The target, an archaeal ribosomal subunit interface protein (possibly a single domain of it): MPEEPLNDTLELGGSIVLSGFRAIDGASMVILKKVIGNYVKKMSERAEKFEQLALTVKSVHENENSKKFELNAKLVDNGKVFNSEFVDKNIFVAVDSALKKLESERFK

The starting binder, a nanobody (VHH): EVQLVESGGGLVQPGGSLTLSCAASGFTVSRVIMAWYRQAPGKKRELVAGVFSSGSTVYMDSVKGRFTISRDNAKNSVYLQMNSLRAEDTAVYYCAAARSGDDGFGFSYWGQGTLVTVSS

Here is the predicted structure of the unmutated complex.
């Protein structure tokens, strides 16, 4: 069963919205916030009008010994919406990959 | 089997420089997230720097501008260049890795550490 807390939305300021991250431990969140911040900085410098970055994580169990993170990322740039999705058993890989894919989608 | 072996630690005077090396086996460094952590006596282990498979890097604020993490895919190694060293940088430095497809939150693989002492 997916482990997704209801109403798990966190705003980091500067139009960054994280959903589903409250179940992730504090040490991991320190690293994730730095990674997210680096991507936001890079994308904001190239964007026409950076309006929002939203990341949503859901936990998906394939079986009792397997848990994956489904990462959905959304960028709103001057009213235009770009999306990416990435799934991995490791949260750092899932977040980094989803954001890399989103950056590539917007700035090909 | 995943192994991480740190080297390059030693005694250095304040203001000096050191390069730490982390040789990896059992995976390709370009396909994982690599990080350096450090632990000073009596303190919690803390992130120093990280490099993601994408090439993205992160640094703790106290080392930004002084330390540089880099990745050498040909040698399957990660390095930490430490410049302008201070007494508060004295710690055991650990190399850590997180792989795609591995279970867990954060870094599951750790080396045994290399000691850096910054002292007159």
């Amino acid at each position: 069963m997916p482990e997704e807390p209801l109403n798990d939305t966190l705003e980091l300021g500067g139009s960054i919205v994280l959903s589903g991250f409250r179940a992730i431990d504090g040490a991991s969140m320190v690293i994730l916030k730095k990674v997210i911040g680096n991507y936001v900085k890079k994308m904001s410098e190239r964007a026409e009008k950076f309006e929002q970055l939203a990341l949503t994580v859901k936990s998906v169990h394939e079986n009792e010994n397997s848990k994956k993170f489904e990462l959905n990322a959304k960028l709103v740039d001057n009213g235009k919406v770009f999306n990416s999705e990435f799934v991995d058993k490791n949260i750092f890989v899932a977040v980094d990959s989803a954001l890399k894919k989103l950056e590539s989608e917007r700035f090909k | 089997e995943v192994q991480l072996v740190e080297s390059g630690g030693g005694l250095v005077q304040p203001g000096g420089s050191l390069t730490l090396s982390c040789a990896a086996s059992g995976f390709t460094v370009s396909r994982v997230i690599m990080a350096w952590y450090r632990q000073a006596p009596g303190k919690k282990r803390e992130l120093v720097a990280g490099v993601f498979s994408s090439g993205s890097t992160v640094y703790m604020d106290s080392v930004k501008g002084r330390f540089t993490i880099s990745r050498d895919n040909a040698k399957n190694s990660v390095y930490l260049q430490m410049n302008s060293l201070r007494a508060e940088d004295t710690a055991v430095y650990y190399c850590a890795a997180a792989r795609s497809g591995d279970d867990g939150f954060g870094f599951s693989y750790w080396g045994q550490g290399t000691l850096v002492t910054v002292s007159s």

The site lay mainly on two helical stretches of the target, one carrying Ile31, Lys34, Val35, Asn38 and Tyr39, the other Phe92, Val93, Asp96 and Lys100. The nanobody's CDR2 spanned both, CDR1 touched the second, and CDR3 reached the neighbouring strand and loop residues Asp88 and Asn90. Numbering is sequential along each chain and follows no antibody scheme. Every structure and every effect on binding below was predicted by computation, and none was measured.

## Design 1: p.Phe52Leu

In the starting design, Phe52 of CDR2 sat between the helices, against target Ile31, Val35, Phe92 and Asp96. Changing it to leucine gave a predicted loss, and the mutation was dropped. The variant could not be placed reliably on the target. Leucine is still hydrophobic, but it may have been too small to replace the ring.

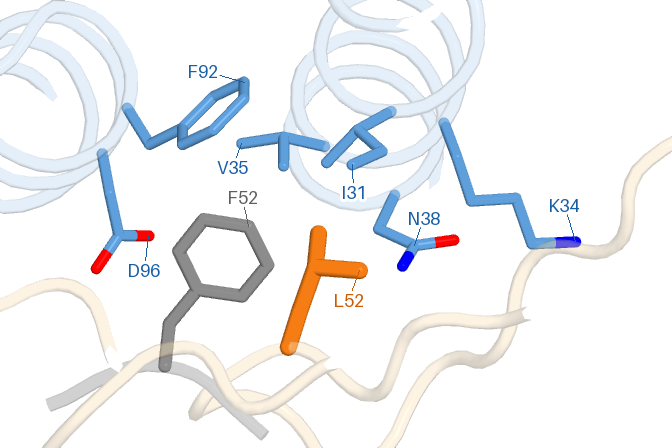
p.Phe52Leu among target Ile31, Val35, Phe92 and Asp96, with the old side chain in gray, the new one in orange and target residues in blue. Only one of the repeated predictions is pictured each time, with dashes for its possible hydrogen bonds; the text counts only contacts that most of the models share.

## Design 2: p.Val58Ile + p.Phe105Gln

Val58 in CDR2 rested on target Lys34 and Val35, and Phe105 in CDR3 on target Phe69. The pair was predicted to strengthen binding and became the working design.

Ile58 kept both contacts and, being a carbon larger, also reached target Ile31. Gln105 hydrogen-bonded to the backbone of target Ala23 and Asp25, lay against Ile24 and Ile91, and made a backbone hydrogen bond to Ser28. Fuller packing and new polar contacts could both have helped, but this design alone could not separate them.

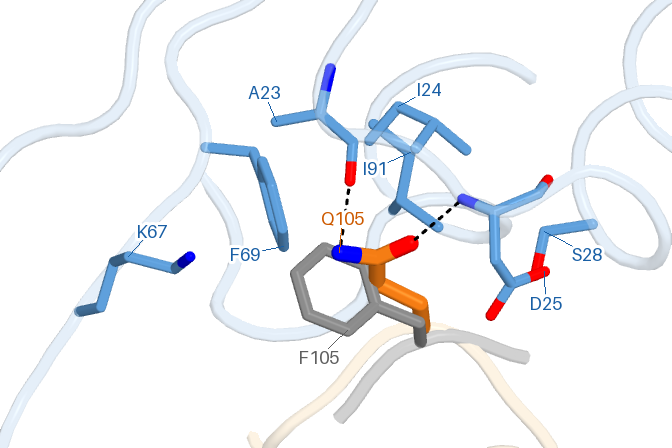
p.Phe105Gln with target Ala23, Ile24, Asp25, Ser28, Phe69 and Ile91.

## Design 3: p.Ser53Phe + p.Ile58Asp

In CDR2, Ser53 hydrogen-bonded to target Asp96, while Ile58 covered target Ile31, Lys34 and Val35. The result was a large predicted loss, with no dependable binding geometry, and neither mutation was kept. Phenylalanine removed a hydroxyl and added bulk, and aspartate brought a charge to a largely nonpolar patch. Either could have been responsible.

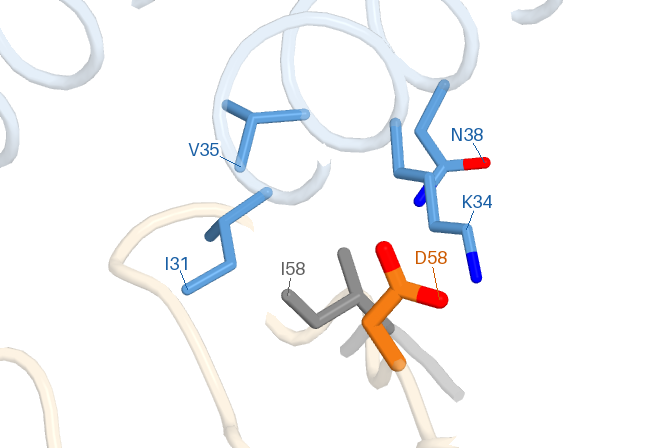
p.Ile58Asp beside target Ile31, Lys34, Val35 and Asn38.

## Design 4: p.Phe52Tyr + p.Ser100Phe

The binder's Phe52 now touched target Ile31, Val35 and Asp96, and Ser100 in CDR3 hydrogen-bonded to target Asp88. These mutations were predicted to weaken binding greatly, so the working design stood. No trustworthy complex emerged. The tyrosine hydroxyl may have lacked room between the helices, or losing the serine's bond may have loosened CDR3.

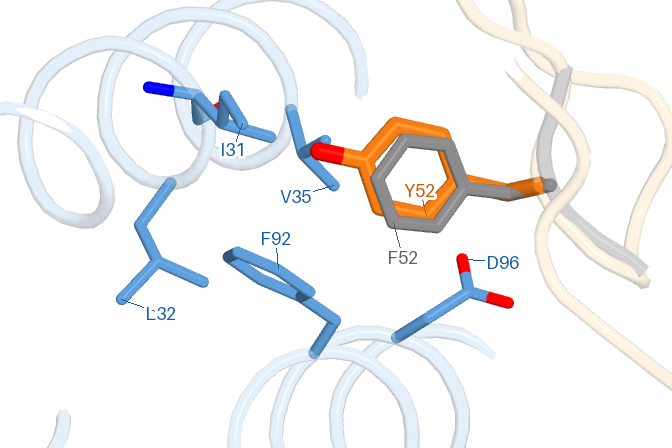
p.Phe52Tyr laid onto the earlier design's pose, near target Ile31, Val35, Phe92 and Asp96.

## Design 5: p.Ile33Arg + p.Phe107Tyr

Ile33 in CDR1 lay against target Phe92 and Val93, and Phe107 in CDR3 also met Phe92. A large predicted loss followed, and the pair was discarded. The binder's placement was too uncertain to read contacts from. A long, charged arginine plausibly suited this hydrophobic spot poorly, although its effect was not isolated from the tyrosine's.

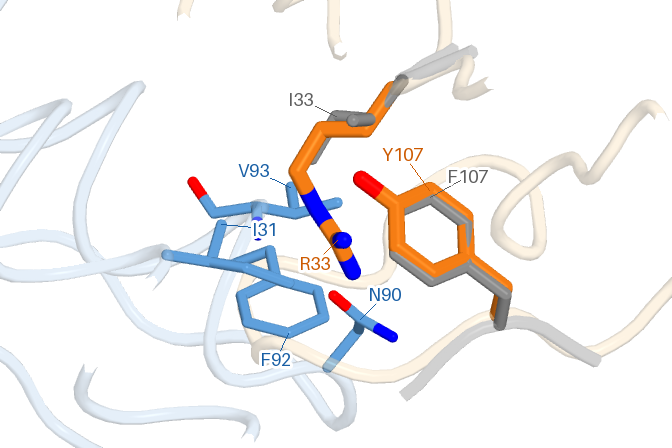
p.Ile33Arg + p.Phe107Tyr laid onto the earlier design's pose, with target Ile31, Asn90, Phe92 and Val93.

## Design 6: p.Asp103Glu

Asp103 in CDR3 only grazed target Lys89. Lengthening it to glutamate left predicted binding about the same, and aspartate stayed. Glu103 leaned on target Lys89 and hydrogen-bonded to Ser66. Such contacts may add little because a flexible, charged side chain is already well satisfied by water.

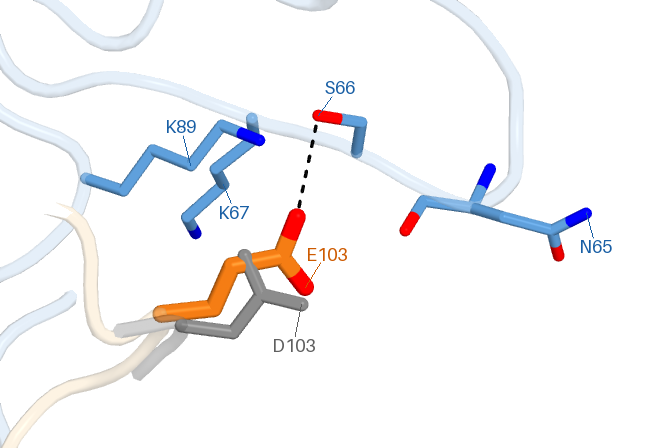
p.Asp103Glu near target Asn65, Ser66, Lys67 and Lys89.

## Design 7: p.Asp103Tyr

The same binder aspartate, just within reach of target Lys89, was changed to tyrosine. Binding was predicted to weaken, and the mutation was not kept. The ring did settle against target Ser66 and Lys89, so the loss may have come from giving up a negative charge near the lysine or from fitting extra bulk into the loop.

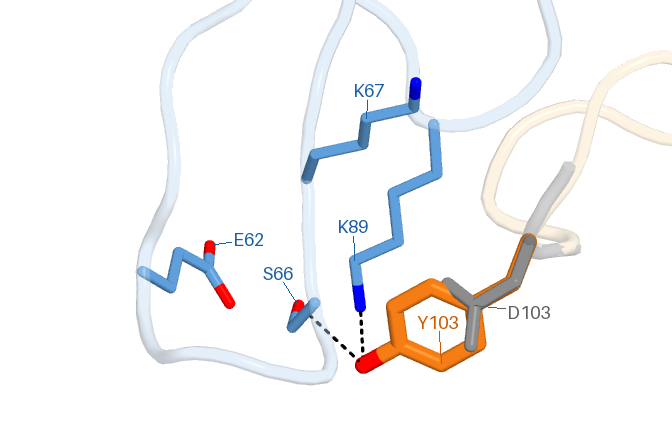
p.Asp103Tyr near target Glu62, Ser66, Lys67 and Lys89.

## Design 8: p.Phe52Ile + p.Ser54Pro

Within CDR2, Phe52 contacted target Ile31, Val35 and Asp96, and Ser54 hydrogen-bonded to target Tyr39 and Asp96. Together the mutations produced a predicted loss and were set aside.

Ile52 retained target Val35 and Asp96 but not Ile31, and Pro54, lacking a hydroxyl, made no lasting contact. CDR3 suffered too: Gly104 lost its backbone bond with target Lys89, and Gln105 lost target Ala23 and Ile24. This suggested that one or both mutations had shifted how the binder sat.

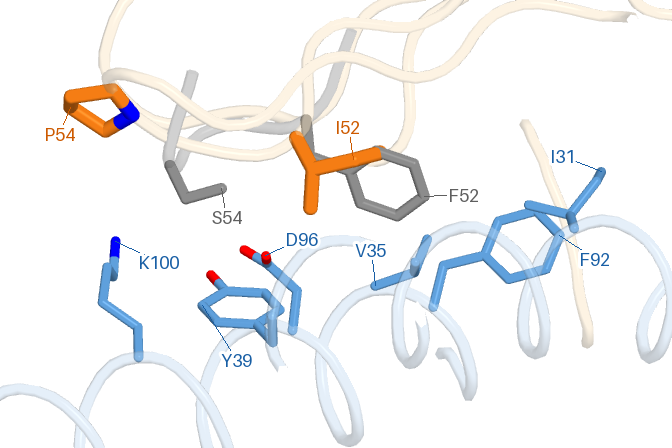
p.Phe52Ile + p.Ser54Pro with target Ile31, Val35, Tyr39 and Asp96.

## Design 9: p.Ser56Val

Ser56 in CDR2 made only glancing contact with target Asn38, Tyr39 and Lys42. Valine brought a large predicted gain and joined the working design. It packed against target Tyr39, while the binder's Phe52 lost its contact with target Ile31. Valine's methyl groups probably offered the tyrosine ring a better partner than a small polar side chain had.

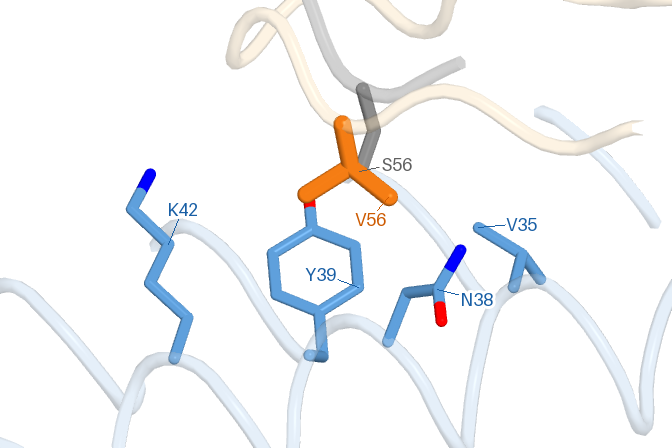
p.Ser56Val beside target Val35, Asn38, Tyr39 and Lys42.

## Design 10: p.Phe52Val

The binder's Phe52 still rested on target Val35 and Asp96. Shrinking it to valine was predicted to weaken binding sharply, so phenylalanine remained. Val52 touched the same residues, meaning that contact partners alone did not explain the result. The smaller side chain presumably filled the space between them less completely.

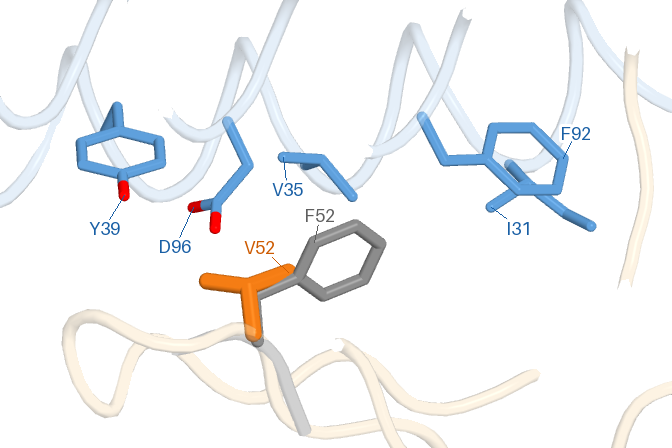
p.Phe52Val among target Ile31, Val35, Tyr39, Phe92 and Asp96.

## Design 11: p.Phe107Ala

Phe107 in CDR3, which lay against target Phe92, was cut back to alanine. This was a predicted gain, and it was carried forward.

Ala107 had no consistent contact with the target. Elsewhere, the binder's Ser54 gained a backbone hydrogen bond to target Lys42. However, binder Ile58 lost target Ile31, and binder Asp102 and Gly104 lost backbone bonds with target Asn90 and Lys89, respectively. These changes did not readily explain the gain, though removing the ring may have let the binder settle differently.

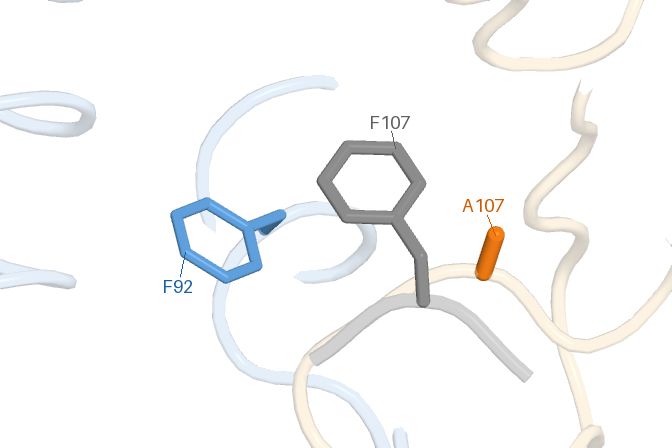
p.Phe107Ala next to target Phe92.

## Design 12: p.Asp103Glu

Glutamate was tried again in the updated working design, where Asp103 still only brushed target Lys89. Predicted binding was essentially unchanged, and the mutation was not adopted. Glu103 packed against that lysine and formed a salt bridge with it, and binder Gln105 gained a backbone hydrogen bond to target Asn90. The cost of shedding water and ordering the side chains may have cancelled the attraction.

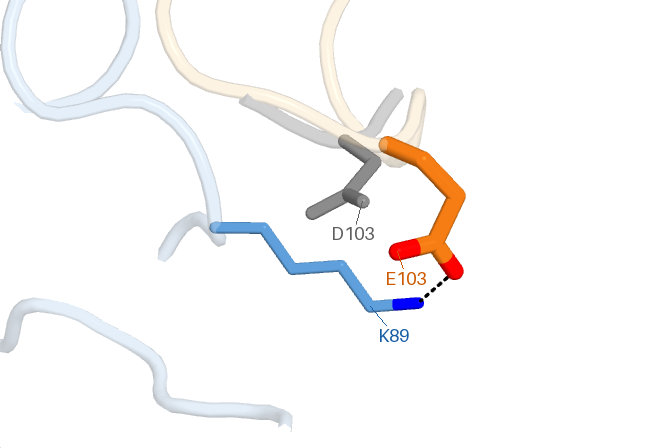
p.Asp103Glu next to target Lys89.

## Design 13: p.Val32Ala

Val32 in CDR1 had no regular partner on the target. Alanine made no appreciable difference to predicted binding, so valine stayed. Ala32 was equally uninvolved, as might be expected of a position outside the interface. The backbone bond from binder Gln105 to target Asn90 appeared here too, again without evident benefit.

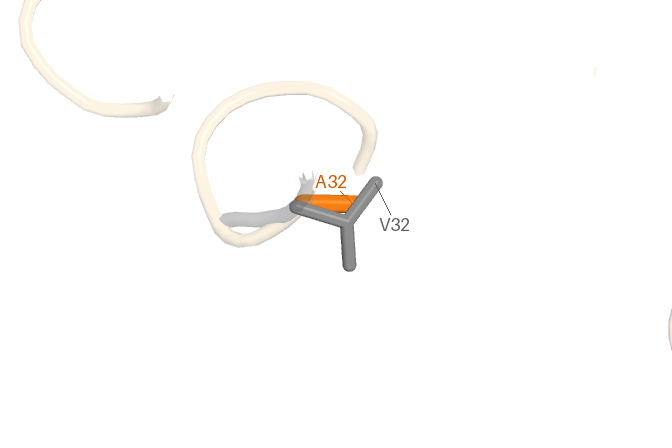
p.Val32Ala, with no target residue close enough to be drawn.

## Design 14: p.Ser108Ala

Ser108 in CDR3 likewise made no persistent contact with the target. Its replacement with alanine caused a large predicted loss and was rejected. The variant had no well-defined position on the target, and direct contacts offered no explanation. One possibility was that the serine hydroxyl helped hold CDR3 in shape.

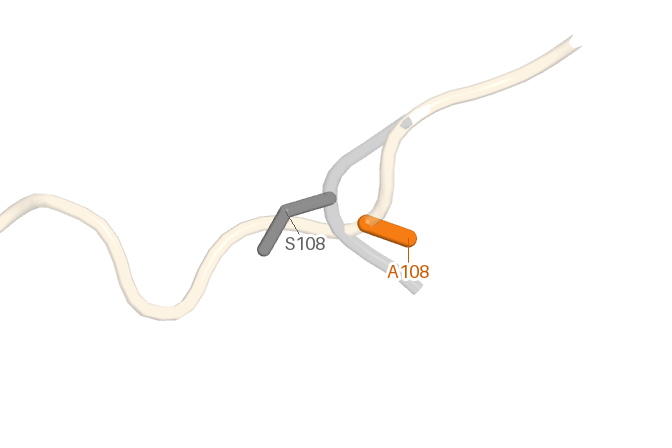
p.Ser108Ala laid onto the earlier design's pose, with no target residue near enough to show.

## Design 15: p.Gln105Phe

By now the binder's Gln105 only skimmed target Phe69, Asn90, Ile91 and Phe92. Restoring the original phenylalanine was predicted to weaken binding, and glutamine was retained. Phe105 packed against target Ile31 and Phe92, so the added hydrophobic contact was no guide to the outcome. Glutamine may simply have suited the loop's conformation better.

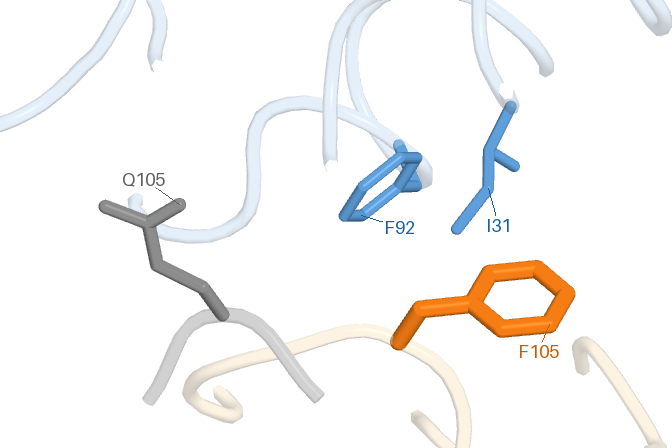
p.Gln105Phe with the old binder laid onto the new pose, near target Ile31 and Phe92.

## Design 16: p.Ile58Val

Ile58 in CDR2, resting on target Lys34 and Val35, was returned to its starting valine. The reversal gave a predicted loss, so isoleucine stayed. Val58 kept both partners, but neighbouring binder Tyr59 lost its backbone hydrogen bond to target Lys34. Isoleucine's extra carbon probably helped seat this stretch against the helix.

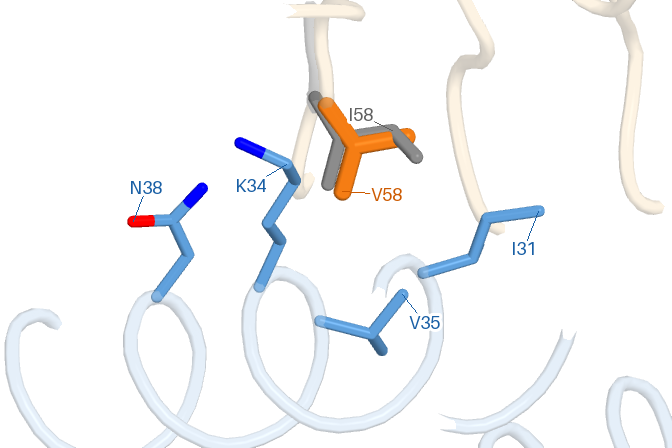
p.Ile58Val beside target Ile31, Lys34, Val35 and Asn38.

## Design 17: p.Phe52His

Histidine replaced the binder's Phe52, which lay against target Val35 and Asp96. The predicted loss was large, and the working design was left as it was. No reliable bound arrangement was found. Histidine's ring is flat but smaller and more polar, suggesting that this position needed both bulk and hydrophobicity.

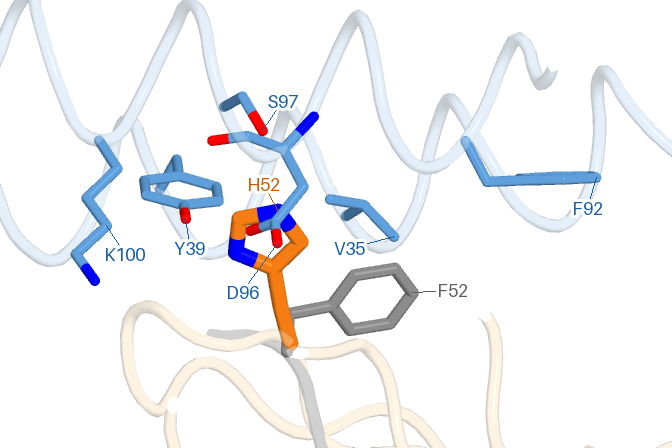
p.Phe52His laid onto the earlier design's pose, among target Val35, Tyr39, Phe92 and Asp96.

## The resulting design

The best overall was design 11, carrying p.Ser56Val + p.Val58Ile + p.Phe105Gln + p.Phe107Ala. It showed a large predicted gain over the start, and its interface was modelled with confidence.

Its sequence: EVQLVESGGGLVQPGGSLTLSCAASGFTVSRVIMAWYRQAPGKKRELVAGVFSSGVTIYMDSVKGRFTISRDNAKNSVYLQMNSLRAEDTAVYYCAAARSGDDGQGASYWGQGTLVTVSS

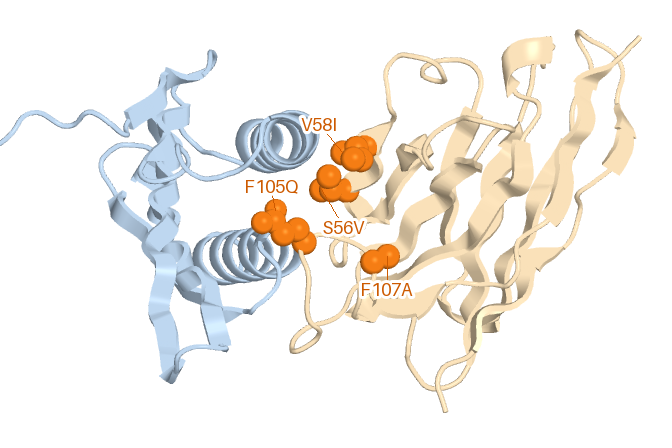
The whole final complex, with the target in pale blue, the binder in pale orange and the side chains that differ from the start as orange spheres.

## What this target wanted from a binder

The predictions favored hydrophobic CDR2 side chains fitted closely to the helices: Phe52 on target Val35 and Asp96, Val56 on target Asn38 and Tyr39, and Ile58 on target Lys34 and Val35. Binder Ile33 extended this surface over target Phe92 and Val93, and framework Leu47 covered target Ile31.

Polar contacts surrounded that core, although none was tested by a single mutation. Binder Ser53, Ser54 and Ser100 hydrogen-bonded to target Asp96, Tyr39 and Asp88, respectively, and framework Asp61 formed a salt bridge with target Lys34. Backbone bonds from binder Thr57, Tyr59, Gly101 and Gly106 added to the network.

In CDR3, the predictions favored glutamine at 105 and alanine at 107 over phenylalanine, either acidic residue at 103 over tyrosine, and keeping Ser108 despite its lack of steady contact. They argued against smaller or more polar residues at binder position 52 and against shortening Ile58. With less certainty, since the mutations came in pairs, they also disfavored charges at binder positions 33 and 58, and bulky residues or proline in place of the hydrogen-bonding serines.